Q: The target is a type VI secretion protein: MGSPVSLKGHMHVCPKVDPGPRPHIGGPVISTQQSFVTVDGIPIATVGDTCICTGVPTNDGIASGSTIANINGKSIARQGDPCDHGGKLTQGVPWLTFE

The starting binder is an antibody Fv: VH: DVQLQESGPGLVKPSQSLSLTCTVTGYSSNSIYAWNWIRQFPGNKLEWMGYIINFSKSKYNPSLKSRISITRDTSKNQFFLQLNSVTTEDTATYYCAITRLFFLYWGQGTLVTVSA VL: DIVLTQSPTIMSVSPGEKVTLTCSASSSVSTYNMYWYQQKPGSSPKVWIYSTSNLFSGVPARFSGSGSGTSYSLTISSMEAEDAASYFCLQTNNHPYTFGGGTKLELK

Predicted complex (target, then binder):
């Protein structure tokens, strides 16, 4: 049905490898554009929020999210949603889902 | 910290409706939680009955689907269980519980006996 | 529904013994979605281990959790009197959420 909502601190995986080679690996959502709508005090992630790639100094971003639910005009990010470097969010709140 | 307290009648007659209230304090009122009802039968078996989340979105155990309703009144820090058409098989200790990110935080439980 | 089977129903152990409680699932459960609850008589269940292996705050270090797929366990490295309780596993991988039947752990 819907996919679990991702929060600040939830992980993404990143398949990108920079020259060298330097694998990006992935990492958590480290910055969210809003902090008002929370799950137990932890902000909900939305499209455009920042994820760290622990293998490189550059950050990733959340590329797309829910088609029906948003906060301040930004789609809610969910487990499985794509990130800008070609990876995806891997964690979410199992009991809170949106299509 | 979060406190949950169940209240309601301890005795219900067969074929009637069971109605319980959970009063919740100490949670972040601006946060999203899942608001659950769980029951424990004689013999200690636990059954998840369902939850409601903020925005009136609910999910029920299919075994109870036609009989159960969970509702919430945010203005009173309360949520409610209604179980219709009860039988003696519905005799159990009823718990309300809040899902805090990963895990359930439980009330103290209230025994409801269904008998003529 | 995912059926969780806990065996044995009752386990008696002496102080200091290692205890392993098992929870078998009828289909695969993500390690993220497996939980253990402790319940003492007259009290409601309390979260003990979340996401398979993470101890909840205040849980003694002698407890650990492990498993994957259809096989999960809770281990006490050395049984203490305060550990006597019923232990339930819970899966949140699929709706409906389901509990194991529980294991009552008794001090011999």
């Amino acid at each position: 049905m819907g996919s679990p909502v991702s929060l600040k601190g939830h992980m993404h995986v990143c398949p990108k490898v920079d020259p060298g080679p330097r694998p990006h690996i992935g990492g958590p959502v480290i910055s969210t554009q809003q902090s008002f709508v929370t799950v137990d005090g932890i902000p909900i992630a939305t499209v455009g929020d920042t994820c760290i790639c622990t293998g490189v100094p550059t950050n990733d971003g959340i590329a797309s999210g829910s088609t029906i639910a948003n906060i301040n005009g930004k789609s809610i990010a969910r487990q499985g949603d794509p990130c800008d470097h070609g990876g995806k969010l891997t964690q979410g709140v199992p009991w809170l889902t949106f299509e | 910290d979060v406190q949950l307290q169940e209240s309601g009648p301890g005795l219900v007659k067969p074929s009637q409706s069971l109605s319980l209230t959970c009063t919740v304090t100490g949670y972040s009122s601006n946060s999203i939680y899942a608001w659950n009802w769980i029951r424990q039968f004689p013999g200690n078996k636990l059954e998840w009955m369902g939850y409601i989340i903020n925005f009136s979105k609910s999910k029920y155990n299919p075994s109870l689907k036609s009989r159960i309703s969970i509702t919430r009144d945010t203005s009173k820090n309360q949520f409610f269980l209604q179980l219709n058409s009860v039988t003696t098989e519905d005799t159990a200790t009823y718990y309300c519980a809040i899902t805090r990110l990963f895990f359930l935080y439980w009330g103290q439980g209230t025994l409801v006996t269904v008998s003529a | 529904d995912i059926v969780l089977t806990q065996s044995p129903t009752i386990m008696s152990v002496s102080p200091g013994e290692k205890v392993t409680l098992t929870c078998s699932a009828s289909s695969s459960v993500s390690t993220y979605n497996m939980y253990w609850y402790q319940q003492k008589p007259g009290s409601s269940p309390k979260v003990w281990i979340y996401s398979t292996s993470n101890l909840f705050s205040g849980v003694p270090a002698r407890f650990s959790g492990s498993g994957s797929g259809t096989s999960y366990s809770l281990t006490i490295s050395s049984m203490e009197a305060e550990d006597a309780a019923s232990y339930f596993c819970l899966q949140t991988n699929n709706h409906p959420y389901t509990f194991g039947g529980g294991t009552k752990l008794e001090l011999k």

Which part of the target is in play?

A: A patch made mostly of loops, including Thr38 to Asp40, Gln79 and Thr90 to Leu96, with His10 on a strand. All structures and outcomes here are predicted, not measured. Binder residues carry HC or LC for heavy or light chain and are numbered sequentially along each; unmarked residues are the target's.

Q: Round 1 makes HC Y33M and LC Y97W. The starting design has no reliable pose, so neither tyrosine has known contacts. Would the complex be more or less stable?

A: More stable, by prediction, and this becomes the working design. LC Trp97 rests against Trp95, which HC Met33 only grazes. The larger ring may offer Trp95 a better nonpolar partner, though the two mutations aren't tested apart.

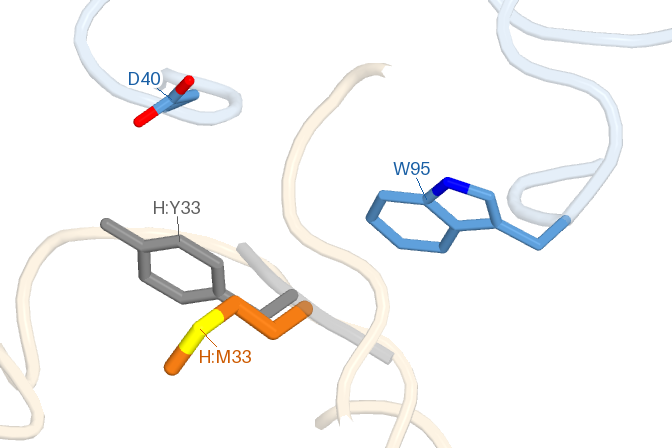
HC Y33M near target Asp40 and Trp95, with the old side chain gray, the new one orange and target residues blue. Dashes in these pictures mark polar contacts in a single prediction; the text counts only contacts that most of the models share.

Q: Round 2 tries HC K57Y and LC T92L. HC Lys57 hydrogen-bonds to the Thr97 backbone, and LC Thr92 sits against Pro94. Is this variant the better binder?

A: No, it is predicted worse and is dropped. It has no dependable pose, perhaps because bulkier side chains cannot reproduce those contacts.

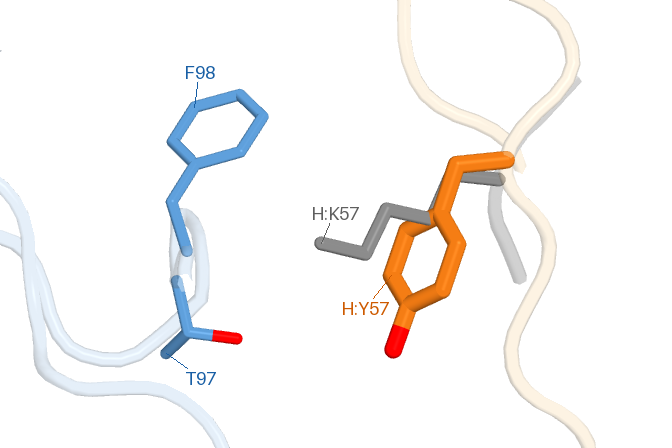
HC K57Y beside target Thr97 and Phe98.

Q: Round 3 combines HC Y51H, R100G and L101I with LC N33K. HC Tyr51 touches Trp95 and bonds to its backbone. HC Arg100 and HC Leu101 lie against Asp40, the arginine forming a salt bridge, while LC Asn33 skims Pro94. Does the set help or hurt?

A: It hurts predicted binding badly, and no clear pose emerges. Glycine cannot pair with the charge of Asp40, a plausible cause among several.

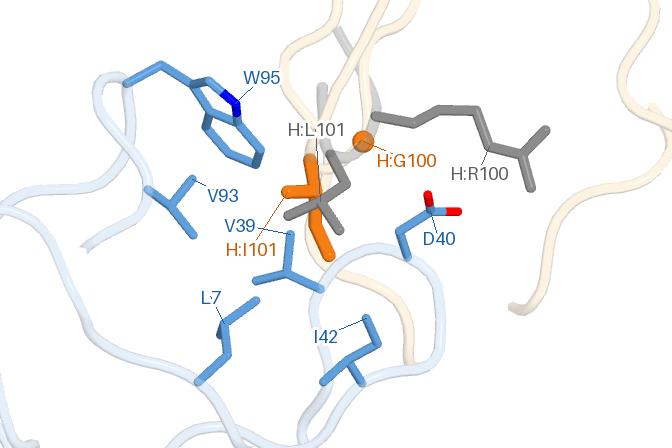
HC L101I and R100G with target residues including Asp40, Ile42 and Trp95.

Q: Round 4 brings LC Y32F and N33Y. LC Tyr32 hydrogen-bonds to His10 and leans on it and Gln91; LC Asn33 hardly reaches Pro94. Does recognition improve?

A: Yes, modelled recognition improves, and both join the working design. LC Phe32 keeps the packing without the bond. LC Tyr33 lies across Gln79, Gly92 and Pro94, hydrogen-bonding to Gln79 and the Gly92 backbone. Its longer reach and polar tip probably outweigh the lost bond.

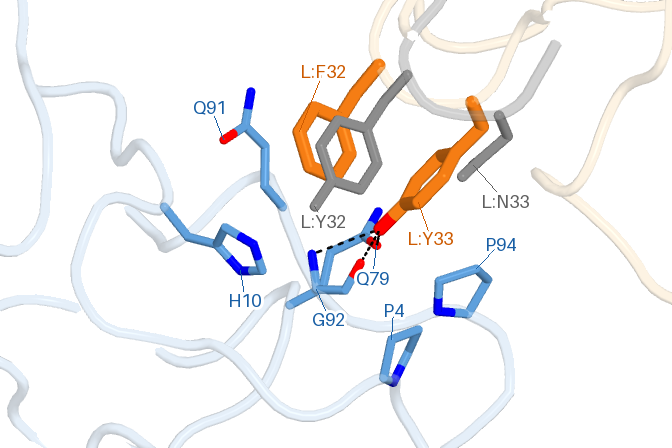
LC N33Y and Y32F among target residues including His10, Gln79, Gln91 and Pro94.

Q: Round 5 replaces those rings, which cover His10, Gln79, Gln91, Gly92 and Pro94, through LC F32S and Y33T. Does that weaken binding?

A: Yes, it is predicted to. Neither small residue holds a contact, and LC Thr92 and LC Trp97 lose Pro94. HC Asn30 gains contacts with Phe36 and Thr38, apparently too little to replace the aromatic surface.

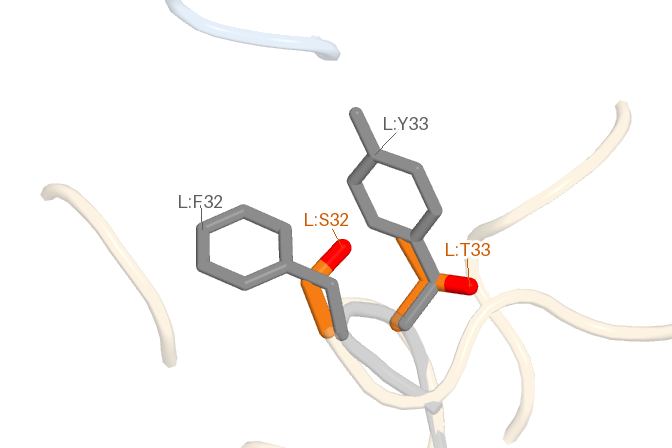
LC Y33T and F32S, with the old binder laid onto the new pose.

Q: Round 6 makes HC M33F, Y51D and F102Y with LC Y33L. HC Met33 brushes Trp95, HC Tyr51 presses on it, HC Phe102 meets Pro94, and LC Tyr33 bonds to Gln79 and Gly92. Is the complex more or less stable?

A: Less stable in the model, so the round 4 design stays. HC Phe33 grazes Asp40 and Trp95, HC Tyr102 grazes His10, and HC Asp51 holds nothing. LC Leu33 retains only Pro94. Lost Trp95 packing and lost hydrogen bonds are the likely costs.

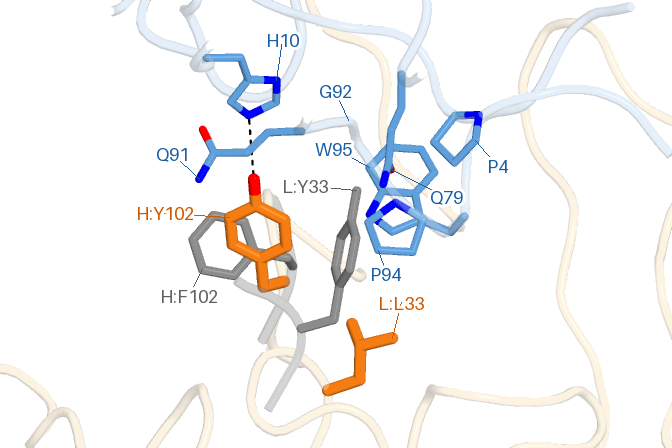
LC Y33L and HC F102Y with target residues including His10, Gln79 and Pro94.

Q: Round 7 pairs HC I53S with LC Y33D. HC Ile53 contacts Trp95, and LC Tyr33 spans Gln79, Gly92 and Pro94. Is this predicted to be the better binder?

A: No, far worse, with no trustworthy pose. Short polar side chains probably leave too little nonpolar surface for Trp95 and Pro94.

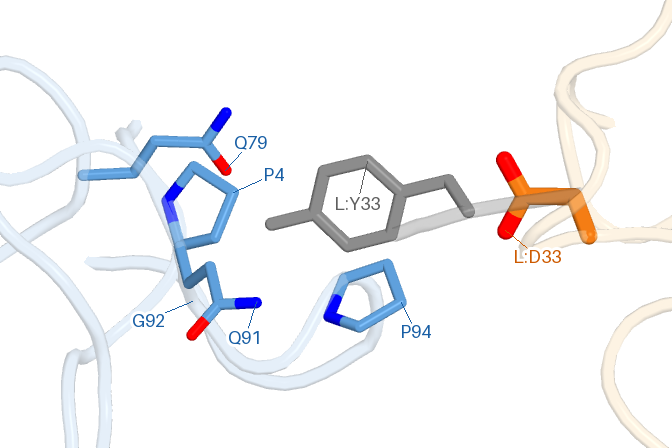
LC Y33D near target Gln79, Gly92, Pro94 and their neighbors.

Q: Round 8 is HC R100Y and L101Q. HC Arg100 forms the Asp40 salt bridge; HC Leu101 now touches Ile42 and bonds to Trp95 through its own backbone. Help or hurt?

A: It hurts greatly in the prediction, and the binder cannot be placed reliably. As in round 3, the positive charge facing Asp40 disappears, which may explain it, although HC Leu101 changes both times too.

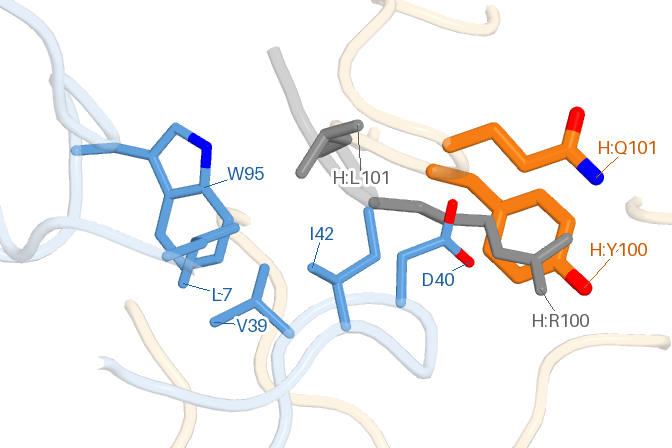
HC L101Q and R100Y laid onto the earlier design's pose, near target Asp40, Ile42 and Trp95.

Q: Round 9 makes HC S31T and F102Y. HC Ser31 lightly brushes Thr38 through Gly41, and HC Phe102 rests on Pro94. Do they improve recognition?

A: Yes, predicted recognition improves greatly, and the working design takes both. HC Tyr102 hydrogen-bonds to His10, HC Thr31 has no consistent contact, and LC Tyr33 loses its packing against Gly92. The added hydroxyl is a plausible source of the gain. It makes no such bond in round 6, so its surroundings seem to matter.

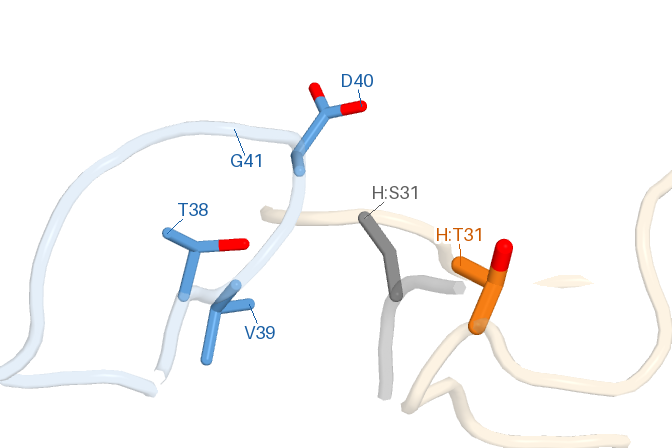
HC S31T beside target Thr38, Val39, Asp40 and Gly41.

Q: Round 10 has HC I32L, M33Y and K59V with LC S30N. HC Ile32 lies against Trp95 and Leu96, HC Met33 skims Trp95, and the other two have no lasting contact. Does binding weaken?

A: No, it is predicted to strengthen, and all four are kept. HC Leu32 and the restored HC Tyr33 match their predecessors' contacts, and HC Val59 just reaches Met1. LC Asn30 hydrogen-bonds to the Thr90 backbone, while HC Arg100 adds packing against Asp40. Those additions may account for the gain, with asparagine reaching farther than serine.

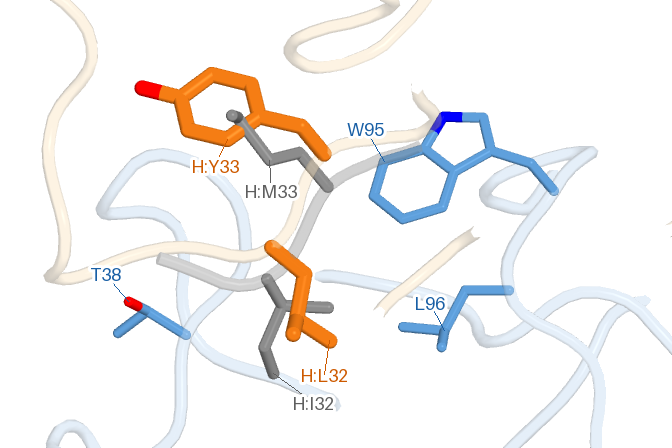
HC I32L and M33Y with target Thr38, Trp95 and Leu96.

Q: Round 11 tries HC Y51N and L101I. HC Tyr51 flanks Trp95; HC Leu101 touches Asp40 and has its backbone bond to Trp95. Would the complex be more or less stable?

A: Much less stable, as computed. HC Ile101 keeps those contacts and adds Leu7 and Ile42, but HC Asn51 scarcely reaches Trp95. Losing the ring seems the likelier cause, though the branching of isoleucine could also fit poorly.

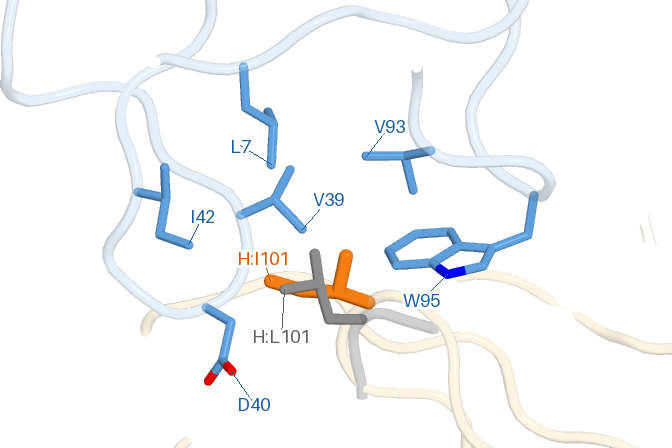
HC L101I among target residues including Leu7, Asp40, Ile42 and Trp95.

Q: Round 12 makes HC Y33I and LC W97D. HC Tyr33 grazes Trp95, while LC Trp97 covers Pro94 and Trp95. Is this the better binder?

A: No, it is predicted far worse and lacks a convincing pose. A small charged group is probably a poor substitute for a broad ring against two nonpolar residues.

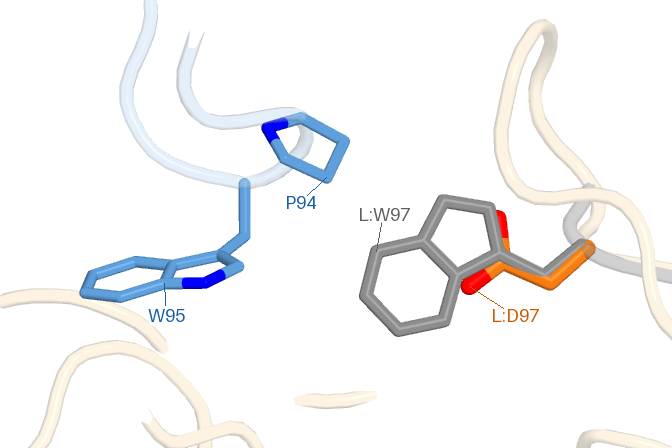
LC W97D laid onto the earlier design's pose, beside target Pro94 and Trp95.

Q: Round 13 is HC T31L and LC F32Q. In the current working design, HC Thr31 touches Asp40 and hydrogen-bonds to its backbone, and LC Phe32 leans on Gln91. Does the pair help or hurt?

A: It hurts modelled binding severely. HC Leu31 only brushes Asp40 and Gly41, and HC Leu101 loses Asp40, while LC Gln32 still meets Gln91. Leucine has no hydroxyl to make threonine's bond, which may be part of the cost.

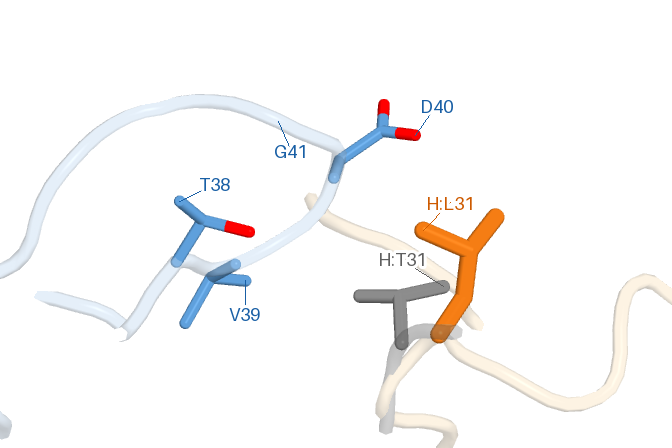
HC T31L next to target Thr38 through Gly41.

Q: Round 14 combines HC L32G, A34L and L101D with LC F32Q. All three original HC residues contact Trp95, with HC Leu32 also on Leu96 and HC Leu101 on Asp40. LC Phe32 meets Gln91. Does recognition improve?

A: No, predicted recognition worsens sharply, leaving the pose uncertain. Glycine removes packing, leucine may crowd Trp95, and aspartate may repel Asp40, but their effects can't be separated.

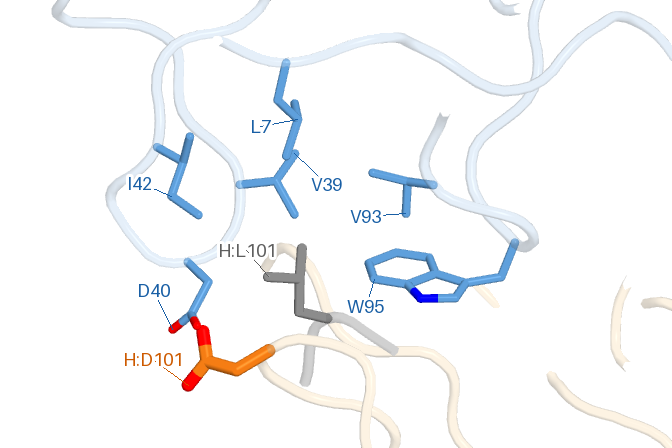
HC L101D laid onto the earlier design's pose, near target Asp40, Ile42 and Trp95.

Q: Round 15 makes HC A34V and LC F32Y, where HC Ala34 abuts Trp95 and LC Phe32 abuts Gln91. Does this weaken binding?

A: Yes, by a wide predicted margin, and no firm pose remains. The round 1 design docks with LC Tyr32, so suspicion falls on valine crowding Trp95. The restored tyrosine could, however, now compete with HC Tyr102 near His10.

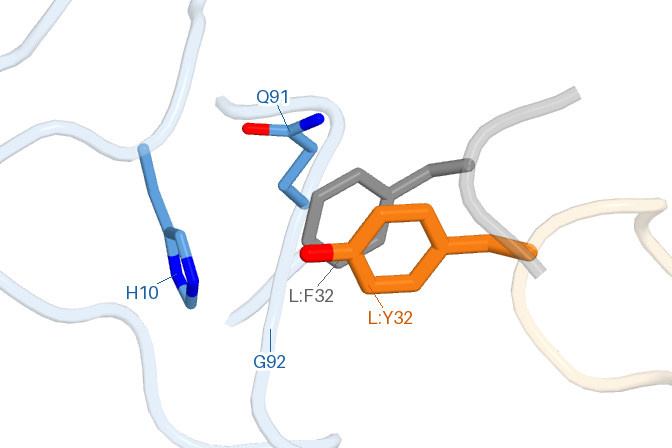
LC F32Y with target His10, Gln91 and Gly92.

Q: Round 16 tries HC Y33I and LC F32T, replacing a light touch on Trp95 and a ring against Gln91. More or less stable?

A: Far less stable in the prediction. Yet HC Ile33 still skims Trp95, LC Thr32 touches and hydrogen-bonds to Gln91, and LC Tyr33 regains its Gly92 packing. HC Leu101 loses Asp40, but the contacts don't explain so large a drop.

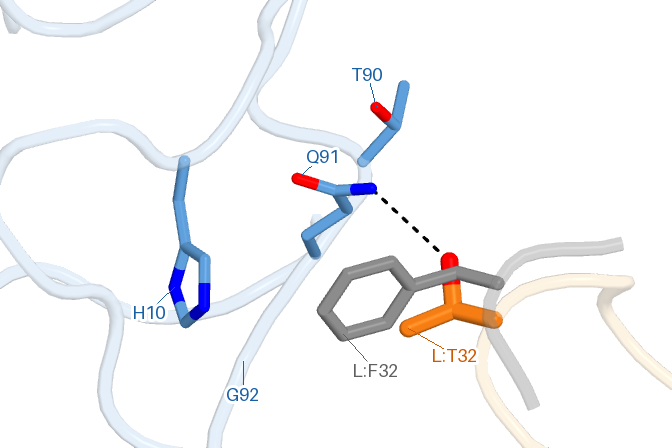
LC F32T beside target His10 and Thr90 through Gly92.

Q: Round 17 makes HC Y33W and LC F32L, again replacing the tyrosine near Trp95 and the phenylalanine on Gln91. Is this predicted to bind better?

A: No, far worse. HC Trp33 touches and hydrogen-bonds to Asp40, LC Leu32 keeps Gln91, and neighboring HC residues gain bonds to Thr38 and Gly41. However, HC Leu32 loses Leu96, HC Leu101 loses Asp40, and LC Asn30 loses its Thr90 bond. The interface seems to shift at a cost the new bonds don't repay.

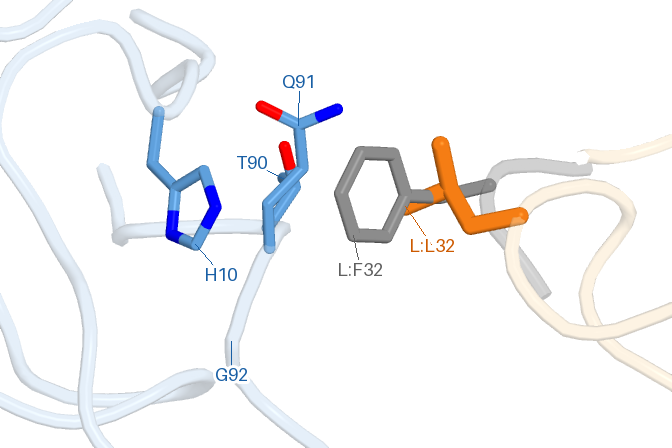
LC F32L near target His10, Thr90, Gln91 and Gly92.

Q: Which design comes out best overall?

A: The round 10 design, predicted to bind far better than the start and with a confidently modelled interface. It carries HC S31T, I32L, K59V and F102Y, plus LC S30N, Y32F, N33Y and Y97W.

Its sequence is: VH: DVQLQESGPGLVKPSQSLSLTCTVTGYSSNTLYAWNWIRQFPGNKLEWMGYIINFSKSVYNPSLKSRISITRDTSKNQFFLQLNSVTTEDTATYYCAITRLYFLYWGQGTLVTVSA VL: DIVLTQSPTIMSVSPGEKVTLTCSASSSVNTFYMYWYQQKPGSSPKVWIYSTSNLFSGVPARFSGSGSGTSYSLTISSMEAEDAASYFCLQTNNHPWTFGGGTKLELK

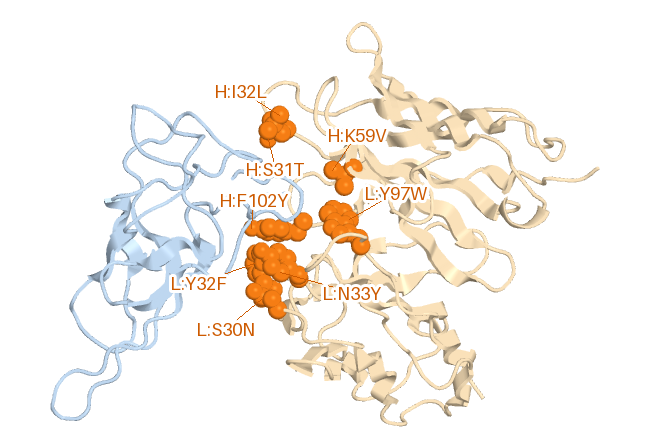
The whole final complex, with the target pale blue, the binder pale orange and side chains that differ from the start as orange spheres.

Q: So what does this target want from a binder?

A: The predictions favor a largely nonpolar cradle for Trp95 and Pro94: rings at HC Tyr51 and LC Trp97, aliphatic side chains at HC Leu32 and HC Ile53, and a small HC Ala34, supported by HC Thr99 and LC Thr92. At Asp40 they favor the positive charge of HC Arg100, the packing of HC Leu101 and the hydroxyl of HC Thr31.

Nearby, they favor side chains long enough to make hydrogen bonds: HC Tyr102 to His10, LC Tyr33 to Gln79 and Gly92, and LC Asn30 to Thr90. LC Phe32 looks worth keeping against Gln91, since every variant replacing it fares worse, though always alongside other mutations.

They disfavor shrinking or charging the cradle, crowding Trp95, and removing the charge partner of Asp40. Extra contacts offer no assurance of better predicted binding when established ones are lost.